# Designing an antibody Fv against a Sphingomonas HTH MarR-type domain-containing protein

Target sequence: MFVEPRWDMLLDLYVARLKELKISVSSLCVAANIPTTTALRHIAELVQHGEIKRTPDPTDQRRAFLDLSDHTFARMNDWIDHCL

Starting Fv, with each chain numbered sequentially: VH: QVQLVQSGAEVKKPGSSVKVSCKASGGSIDDFETSWVRQAPGQGLEWMGWILSIYDVTNYAQKFQGRVIITADESSNTAYMELNSLKSEDTAVYYCAKADLEIDLYRDTLGSMGLDIWGQGTMVTVSS VL: DIVLTQTPLSLPVSLGDQASISCRSSQSLLHSDGNTYLHWYLQKPGQSPKLLIYKVSNRDSGVPDRFSGSGSGTDFTLKISRVEAEDLGVYFCSQESHSEPETFGAGTKLELK

Folding the sequences together gives this model.
Amino acid sequence: MFVEPRWDMLLDLYVARLKELKISVSSLCVAANIPTTTALRHIAELVQHGEIKRTPDPTDQRRAFLDLSDHTFARMNDWIDHCL
Amino acid sequence: QVQLVQSGAEVKKPGSSVKVSCKASGGSIDDFETSWVRQAPGQGLEWMGWILSIYDVTNYAQKFQGRVIITADESSNTAYMELNSLKSEDTAVYYCAKADLEIDLYRDTLGSMGLDIWGQGTMVTVSS
Amino acid sequence: DIVLTQTPLSLPVSLGDQASISCRSSQSLLHSDGNTYLHWYLQKPGQSPKLLIYKVSNRDSGVPDRFSGSGSGTDFTLKISRVEAEDLGVYFCSQESHSEPETFGAGTKLELK
């Protein structure tokens, strides 16, 4: 009830970006701790809406990396500054 | 349970193209990997390619690279396989099949767990 | 491409016999994480293939426990402890390496003597 998986995914990506870490699709799915197909749908929705970017690995088509869009990163900075 | 229903049999001339459809019900095509496999009369199974439709990612067998196009349409819940420049040796039954996805944390990839649901097959006959 | 070689190509049996089918890969299918993506299918006459075993030894839902898979590296075996009439047909092994195209063995026909 108090957990919003899409917000948790954005927070995980926000922290990763601050730490300069690459986050894979598979790693984000596991971190979300929800069924894989549900996590994949949330990621696809976030990509479609421009909140995050998916970058395929050219050497392994089954792997891709995720990062916040610059727009969403800036928006999250504003939200966190406002709340703190 | 997911079911896959394919389009009907086709007779084609050499040099033409065929597009076979694979409609899913009981689940979304975005939730699984769809593969295309063919079987020439009296012969074994030959993998052609797969699509991970949620991200529109495809992978083709080298033999078919440049001749096959695998697509998916989420709005109709249907996957497609188009084979161009048909030859008589392309006469076969064409199957679509789904695989559930598994997360491979070591390789950071999505893997499959075998093709657990198959369509009924579509006979494509190429003759002059 | 990874070549899968099945032996025998034809296996005549009597009902109630134990059957053993071999699949040998041209290169190791062992992944560094310990997984091996080697699967087994049964195709009965006039039907689509059906998954029996995935990842070497895991039975698909509804598959009887008389079917068992084993092996590692390049050598894999499917065993049927007591063949029933419904088990007759062609058995295929397949592999999916993430770095190589997916391939199938040529098939083993399980048939009555």

All structures and binding changes here are computed predictions, not experimental observations.

## 1. Is heavy D108T predicted to strengthen binding?

No, it probably weakens it. In CDR-H3, heavy D108 hydrogen-bonds to target S24, S26 and S27 and rests against R63. With threonine, the model cannot place the binder reliably. A carboxylate accepts hydrogen bonds well from clustered serines, a role that neutral threonine presumably cannot fill. The starting design remains the baseline.

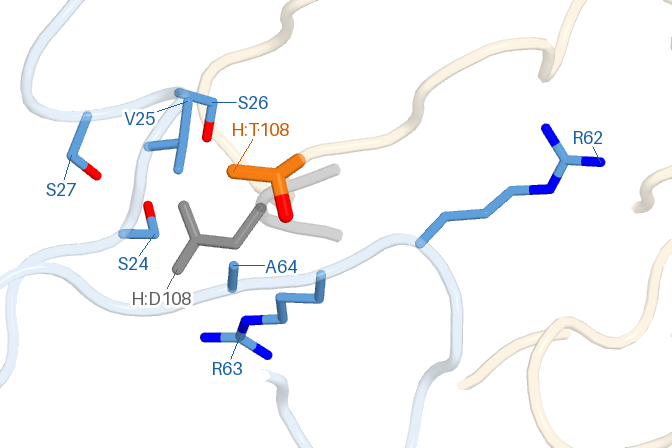
Heavy D108T near target S24, S26, S27 and R63, with the old side chain gray, the new one orange and target residues blue. Each close-up shows one of several predicted models, with close polar atoms joined by dashes; the description keeps to bonds found in a majority of the models.

## 2. Which word fits the predicted binding of heavy G111W: stronger or weaker?

Neither; about equal. Heavy G111 in CDR-H3 has no lasting contact with the target, and tryptophan only grazes target R62. Heavy V57 gains contact with target Q61, while heavy I54 loses target A44. The large ring seems tolerated but adds little, and is not kept.

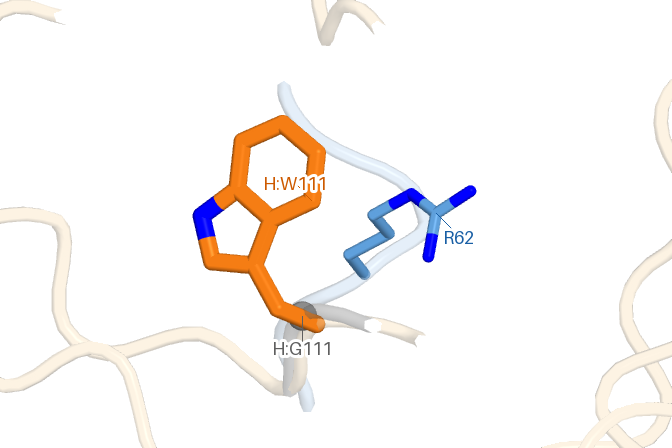
Heavy G111W beside target R62.

## 3. With heavy T58K, would you expect a stronger or weaker binder?

Neither; it is predicted to be comparable. Heavy T58 in CDR-H2 just brushes target Q61, and lysine finds no consistent partner. This side chain appears too peripheral for the added charge to matter, so the baseline stands.

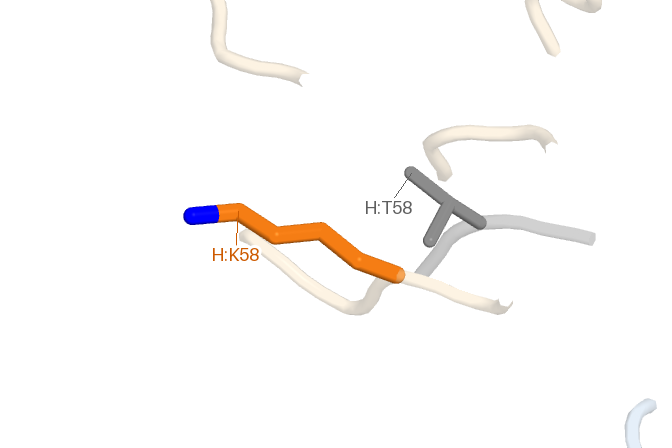
Heavy T58K, with no target residue close enough to be drawn.

## 4. In which direction does heavy R107L push predicted binding?

Nowhere; it stays about level. Heavy R107 in CDR-H3 forms a salt bridge with target D60, whereas leucine merely skims target R63. The bridge may be worth little overall, as is common where water competes for the charges. The baseline keeps arginine.

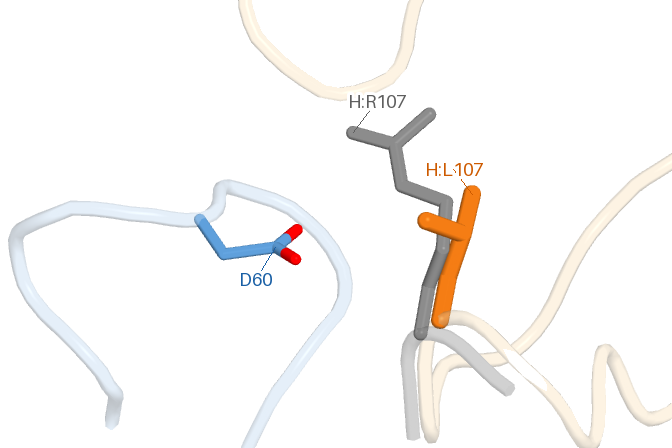
Heavy R107L beside target D60.

## 5. Does heavy G111N cost us any predicted binding?

No, it brings a large predicted gain and becomes the baseline. Asparagine makes only glancing contact with target R62, where glycine had nothing steady. Tryptophan did the same without benefit, so this contact does not explain the result.

Elsewhere, heavy D30 meets target A44, and heavy I54 gains a backbone hydrogen bond to target R54 while leaving R41. Heavy Y55 moves from target I43 and A44 to V25. A small polar side chain may settle CDR-H3 into a shape that seats the binder better.

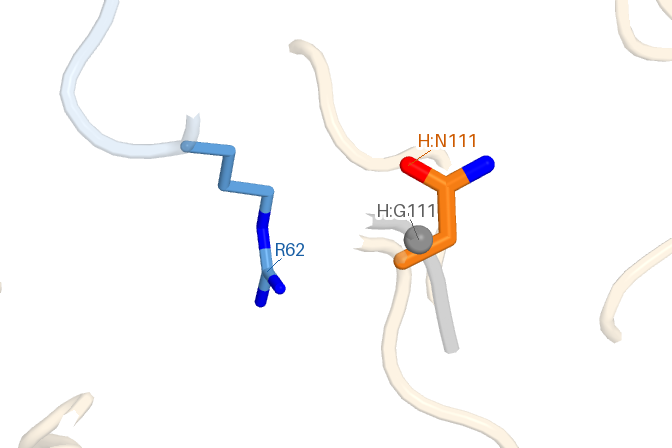
Heavy G111N beside target R62.

## 6. Any predicted binding penalty from heavy N59T?

Yes, a large one. Heavy N59 in CDR-H2 lies against target Q61 and hydrogen-bonds to it. The threonine design has no dependable modelled pose and is dropped. Two amides can pair as donor and acceptor, and the shorter, branched threonine probably cannot reproduce that fit.

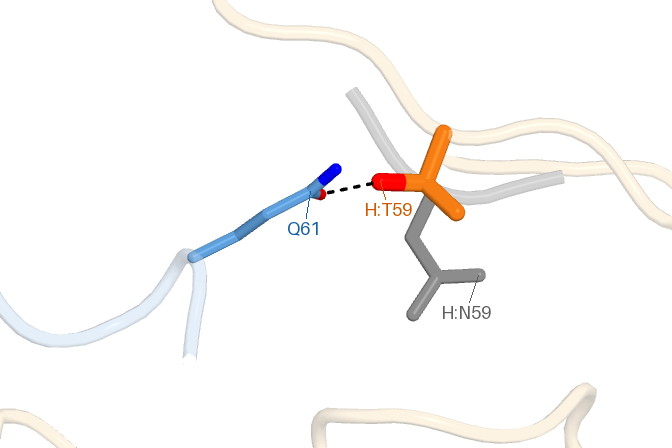
Heavy N59T beside target Q61.

## 7. Is heavy E33W likely to strengthen binding?

No, it is predicted to weaken it. Heavy E33 in CDR-H1 forms a salt bridge with target R62, while tryptophan can only lean on that arginine. Heavy Y55 also loses its hold on R62, and heavy D30 leaves target A44. New packing by heavy D108, T109 and L110 apparently fails to compensate, so glutamate stays.

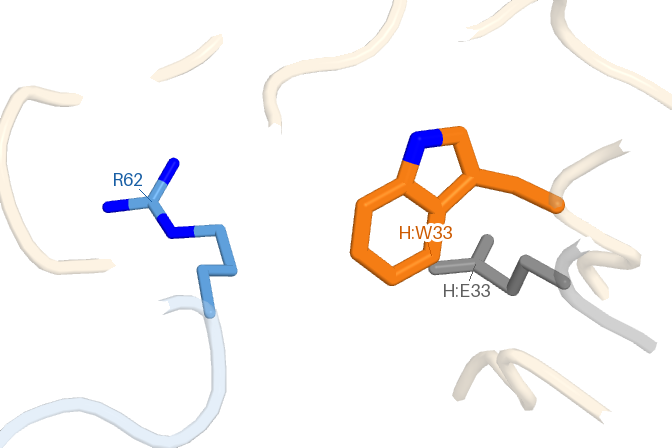
Heavy E33W beside target R62.

## 8. Stronger or weaker: what is the prediction for heavy E33D?

Much weaker. Aspartate keeps the negative charge but is one carbon shorter, and the model no longer settles on a binding arrangement. Taken with the tryptophan design, this suggests that pairing with target R62 takes both charge and reach. The baseline is unchanged.

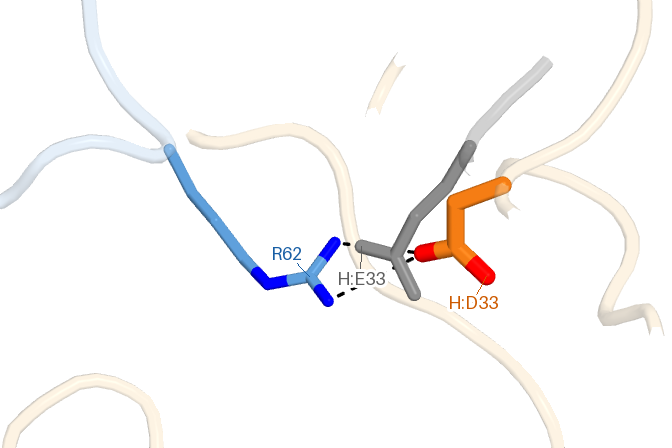
Heavy E33D beside target R62.

## 9. If heavy L110W were made, would you expect a stronger or weaker binder?

A far weaker one, by prediction. Heavy L110 holds CDR-H3 to target R62 through backbone hydrogen bonding. With tryptophan, the position of the binder becomes uncertain. The bulky ring plausibly lacks room and displaces that backbone, so leucine is retained.

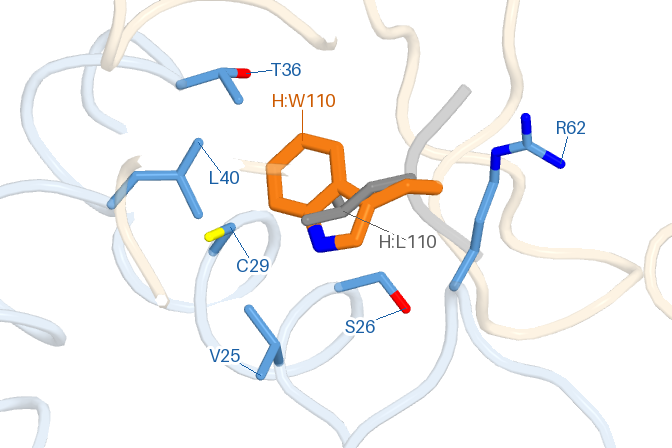
Heavy L110W among target V25, S26, C29, T36, L40 and R62.

## 10. Which way does heavy Y55F move predicted binding?

Upward, and it joins heavy G111N in the baseline. Heavy Y55 in CDR-H2 contacts target V25, R54, R62, R63 and A64, and hydrogen-bonds to the R62 backbone. Phenylalanine lacks the hydroxyl and instead nestles against target L40, I43, A44 and R54. This largely nonpolar patch likely suits a plain aromatic ring.

Heavy I54 regains target R41 but gives up its backbone bond to target R54, among other nearby shifts.

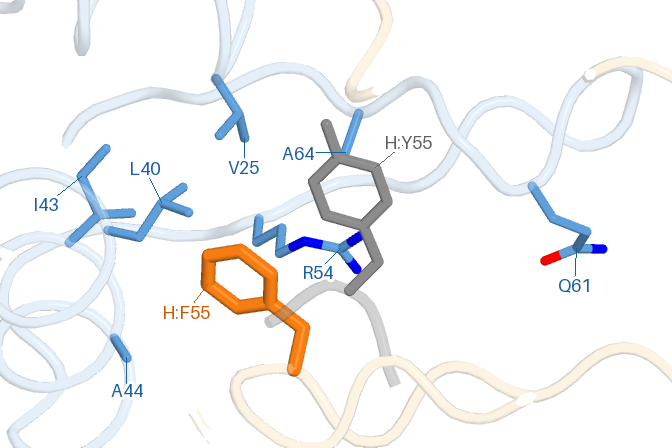
Heavy Y55F among target V25, L40, I43, A44 and R54.

## 11. Is heavy T109I expected to cost us any binding?

Yes, a great deal is predicted to be lost. Like threonine, isoleucine at this CDR-H3 position makes a backbone hydrogen bond to target S26 and sits against R62 and R63. Light E96 even gains a salt bridge with target R62, and light H98 reaches target D60, but heavy L110 loses a backbone bond to target R62.

These changes hardly account for so large a drop. Perhaps a bigger, nonpolar side chain strains the loop in this polar setting. Threonine stays.

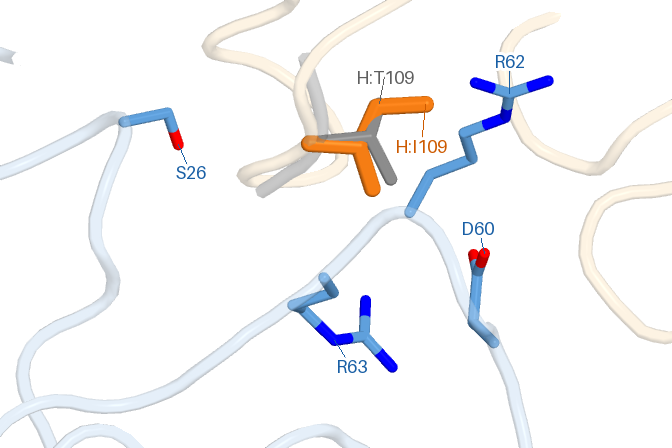
Heavy T109I near target S26, D60, R62 and R63.

## 12. Does the model show a binding penalty from heavy D30W?

None, and no bonus either. Heavy D30 in CDR-H1 only brushes target R41, and tryptophan lightly touches R41 and A44. Neither seems to engage enough to matter, so the mutation is not carried forward.

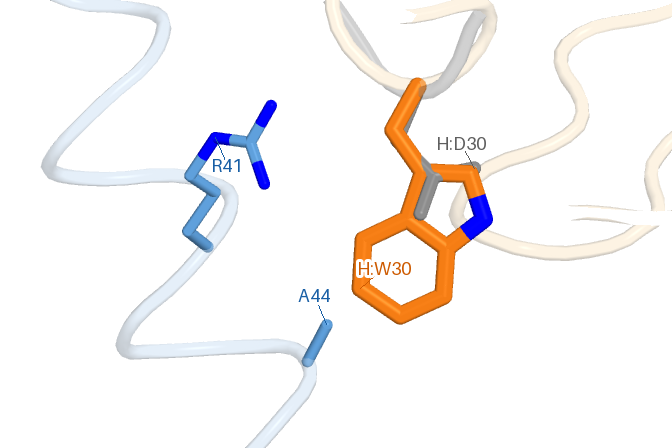
Heavy D30W near target R41 and A44.

## 13. Is heavy L101P expected to strengthen binding?

No, it probably weakens it. Leucine and proline at this CDR-H3 position both graze target L40, though heavy W50 loses contact with target Q61. Proline restricts the backbone and removes an amide hydrogen, so the harm may come through loop shape. The baseline keeps leucine.

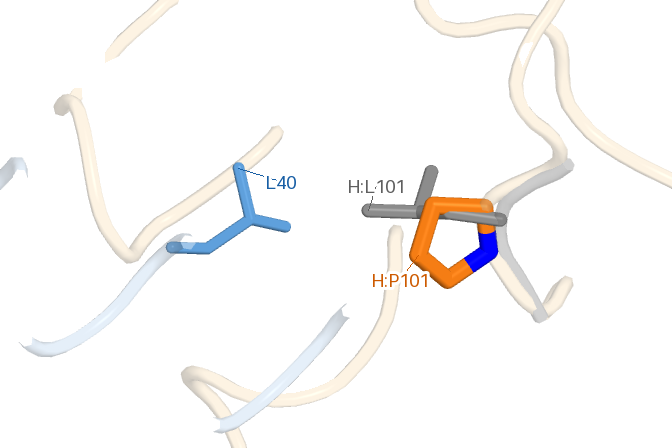
Heavy L101P beside target L40.

## 14. Pick the word for the modelled binding of heavy F55S: stronger or weaker?

Weaker, by a wide margin. Heavy F55 covers target L40, I43, A44 and R54, whereas serine holds no stable contact. Both tyrosine and phenylalanine reach the target from here, and small, polar serine presumably leaves the patch unfilled. Phenylalanine stays.

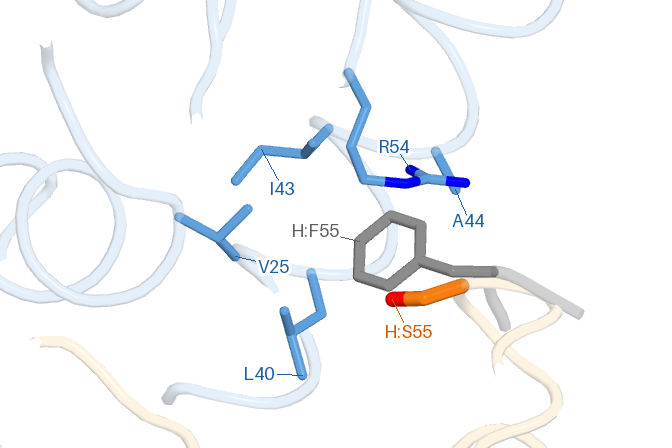
Heavy F55S near target V25, L40, I43, A44 and R54.

## 15. With light H31N, would you expect a stronger or weaker binder?

Stronger, according to the prediction, and it becomes the baseline. Neither histidine nor asparagine at this CDR-L1 position contacts the target consistently, so the contacts do not explain the gain. An indirect effect on neighboring loops is possible.

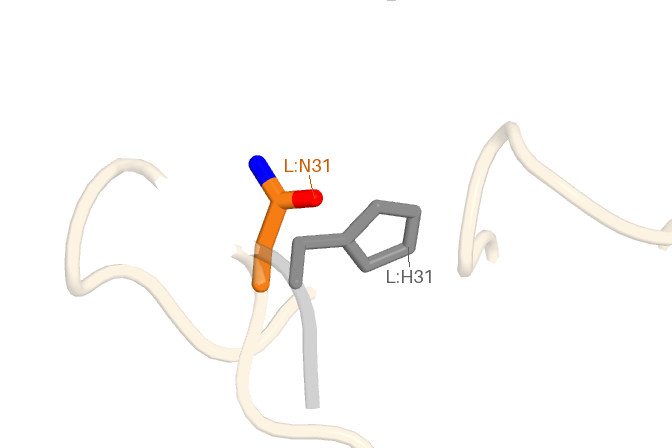
Light H31N, with no target residue close enough to be drawn.

## What does this target want from a binder?

The best design combines heavy G111N + heavy Y55F + light H31N. Its interface is modelled with confidence, and it is predicted to bind far better than the start.

Final sequence: VH: QVQLVQSGAEVKKPGSSVKVSCKASGGSIDDFETSWVRQAPGQGLEWMGWILSIFDVTNYAQKFQGRVIITADESSNTAYMELNSLKSEDTAVYYCAKADLEIDLYRDTLNSMGLDIWGQGTMVTVSS VL: DIVLTQTPLSLPVSLGDQASISCRSSQSLLNSDGNTYLHWYLQKPGQSPKLLIYKVSNRDSGVPDRFSGSGSGTDFTLKISRVEAEDLGVYFCSQESHSEPETFGAGTKLELK

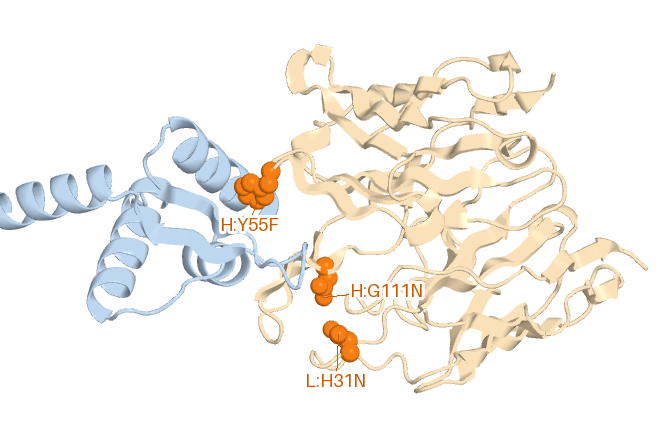
The whole final complex, with the target pale blue, the binder pale orange and side chains that differ from the start as orange spheres.

The predictions favor closely fitted polar partners for the target's loops: glutamate at heavy 33 for R62, asparagine at heavy 59 for Q61, and aspartate at heavy 108 for the serines around S24 and S27. They also favor threonine at heavy 109 and leucine at heavy 110, whose backbones bond to target S26 and R62.

On the target's helices, they favor nonpolar cover, especially phenylalanine at heavy 55 against L40, I43 and A44. Heavy I54 shares that surface, and heavy I103 and L105 cover target V30, though these were never varied. Asparagine is preferred at heavy 111 and light 31 despite little or no direct contact.

The mutations tried at heavy 30, 58 and 107 make little predicted difference. The predictions argue against shortening or neutralizing heavy E33, putting threonine at heavy 59 or 108, enlarging heavy 109 or 110, placing proline at heavy 101, or removing the ring at heavy 55.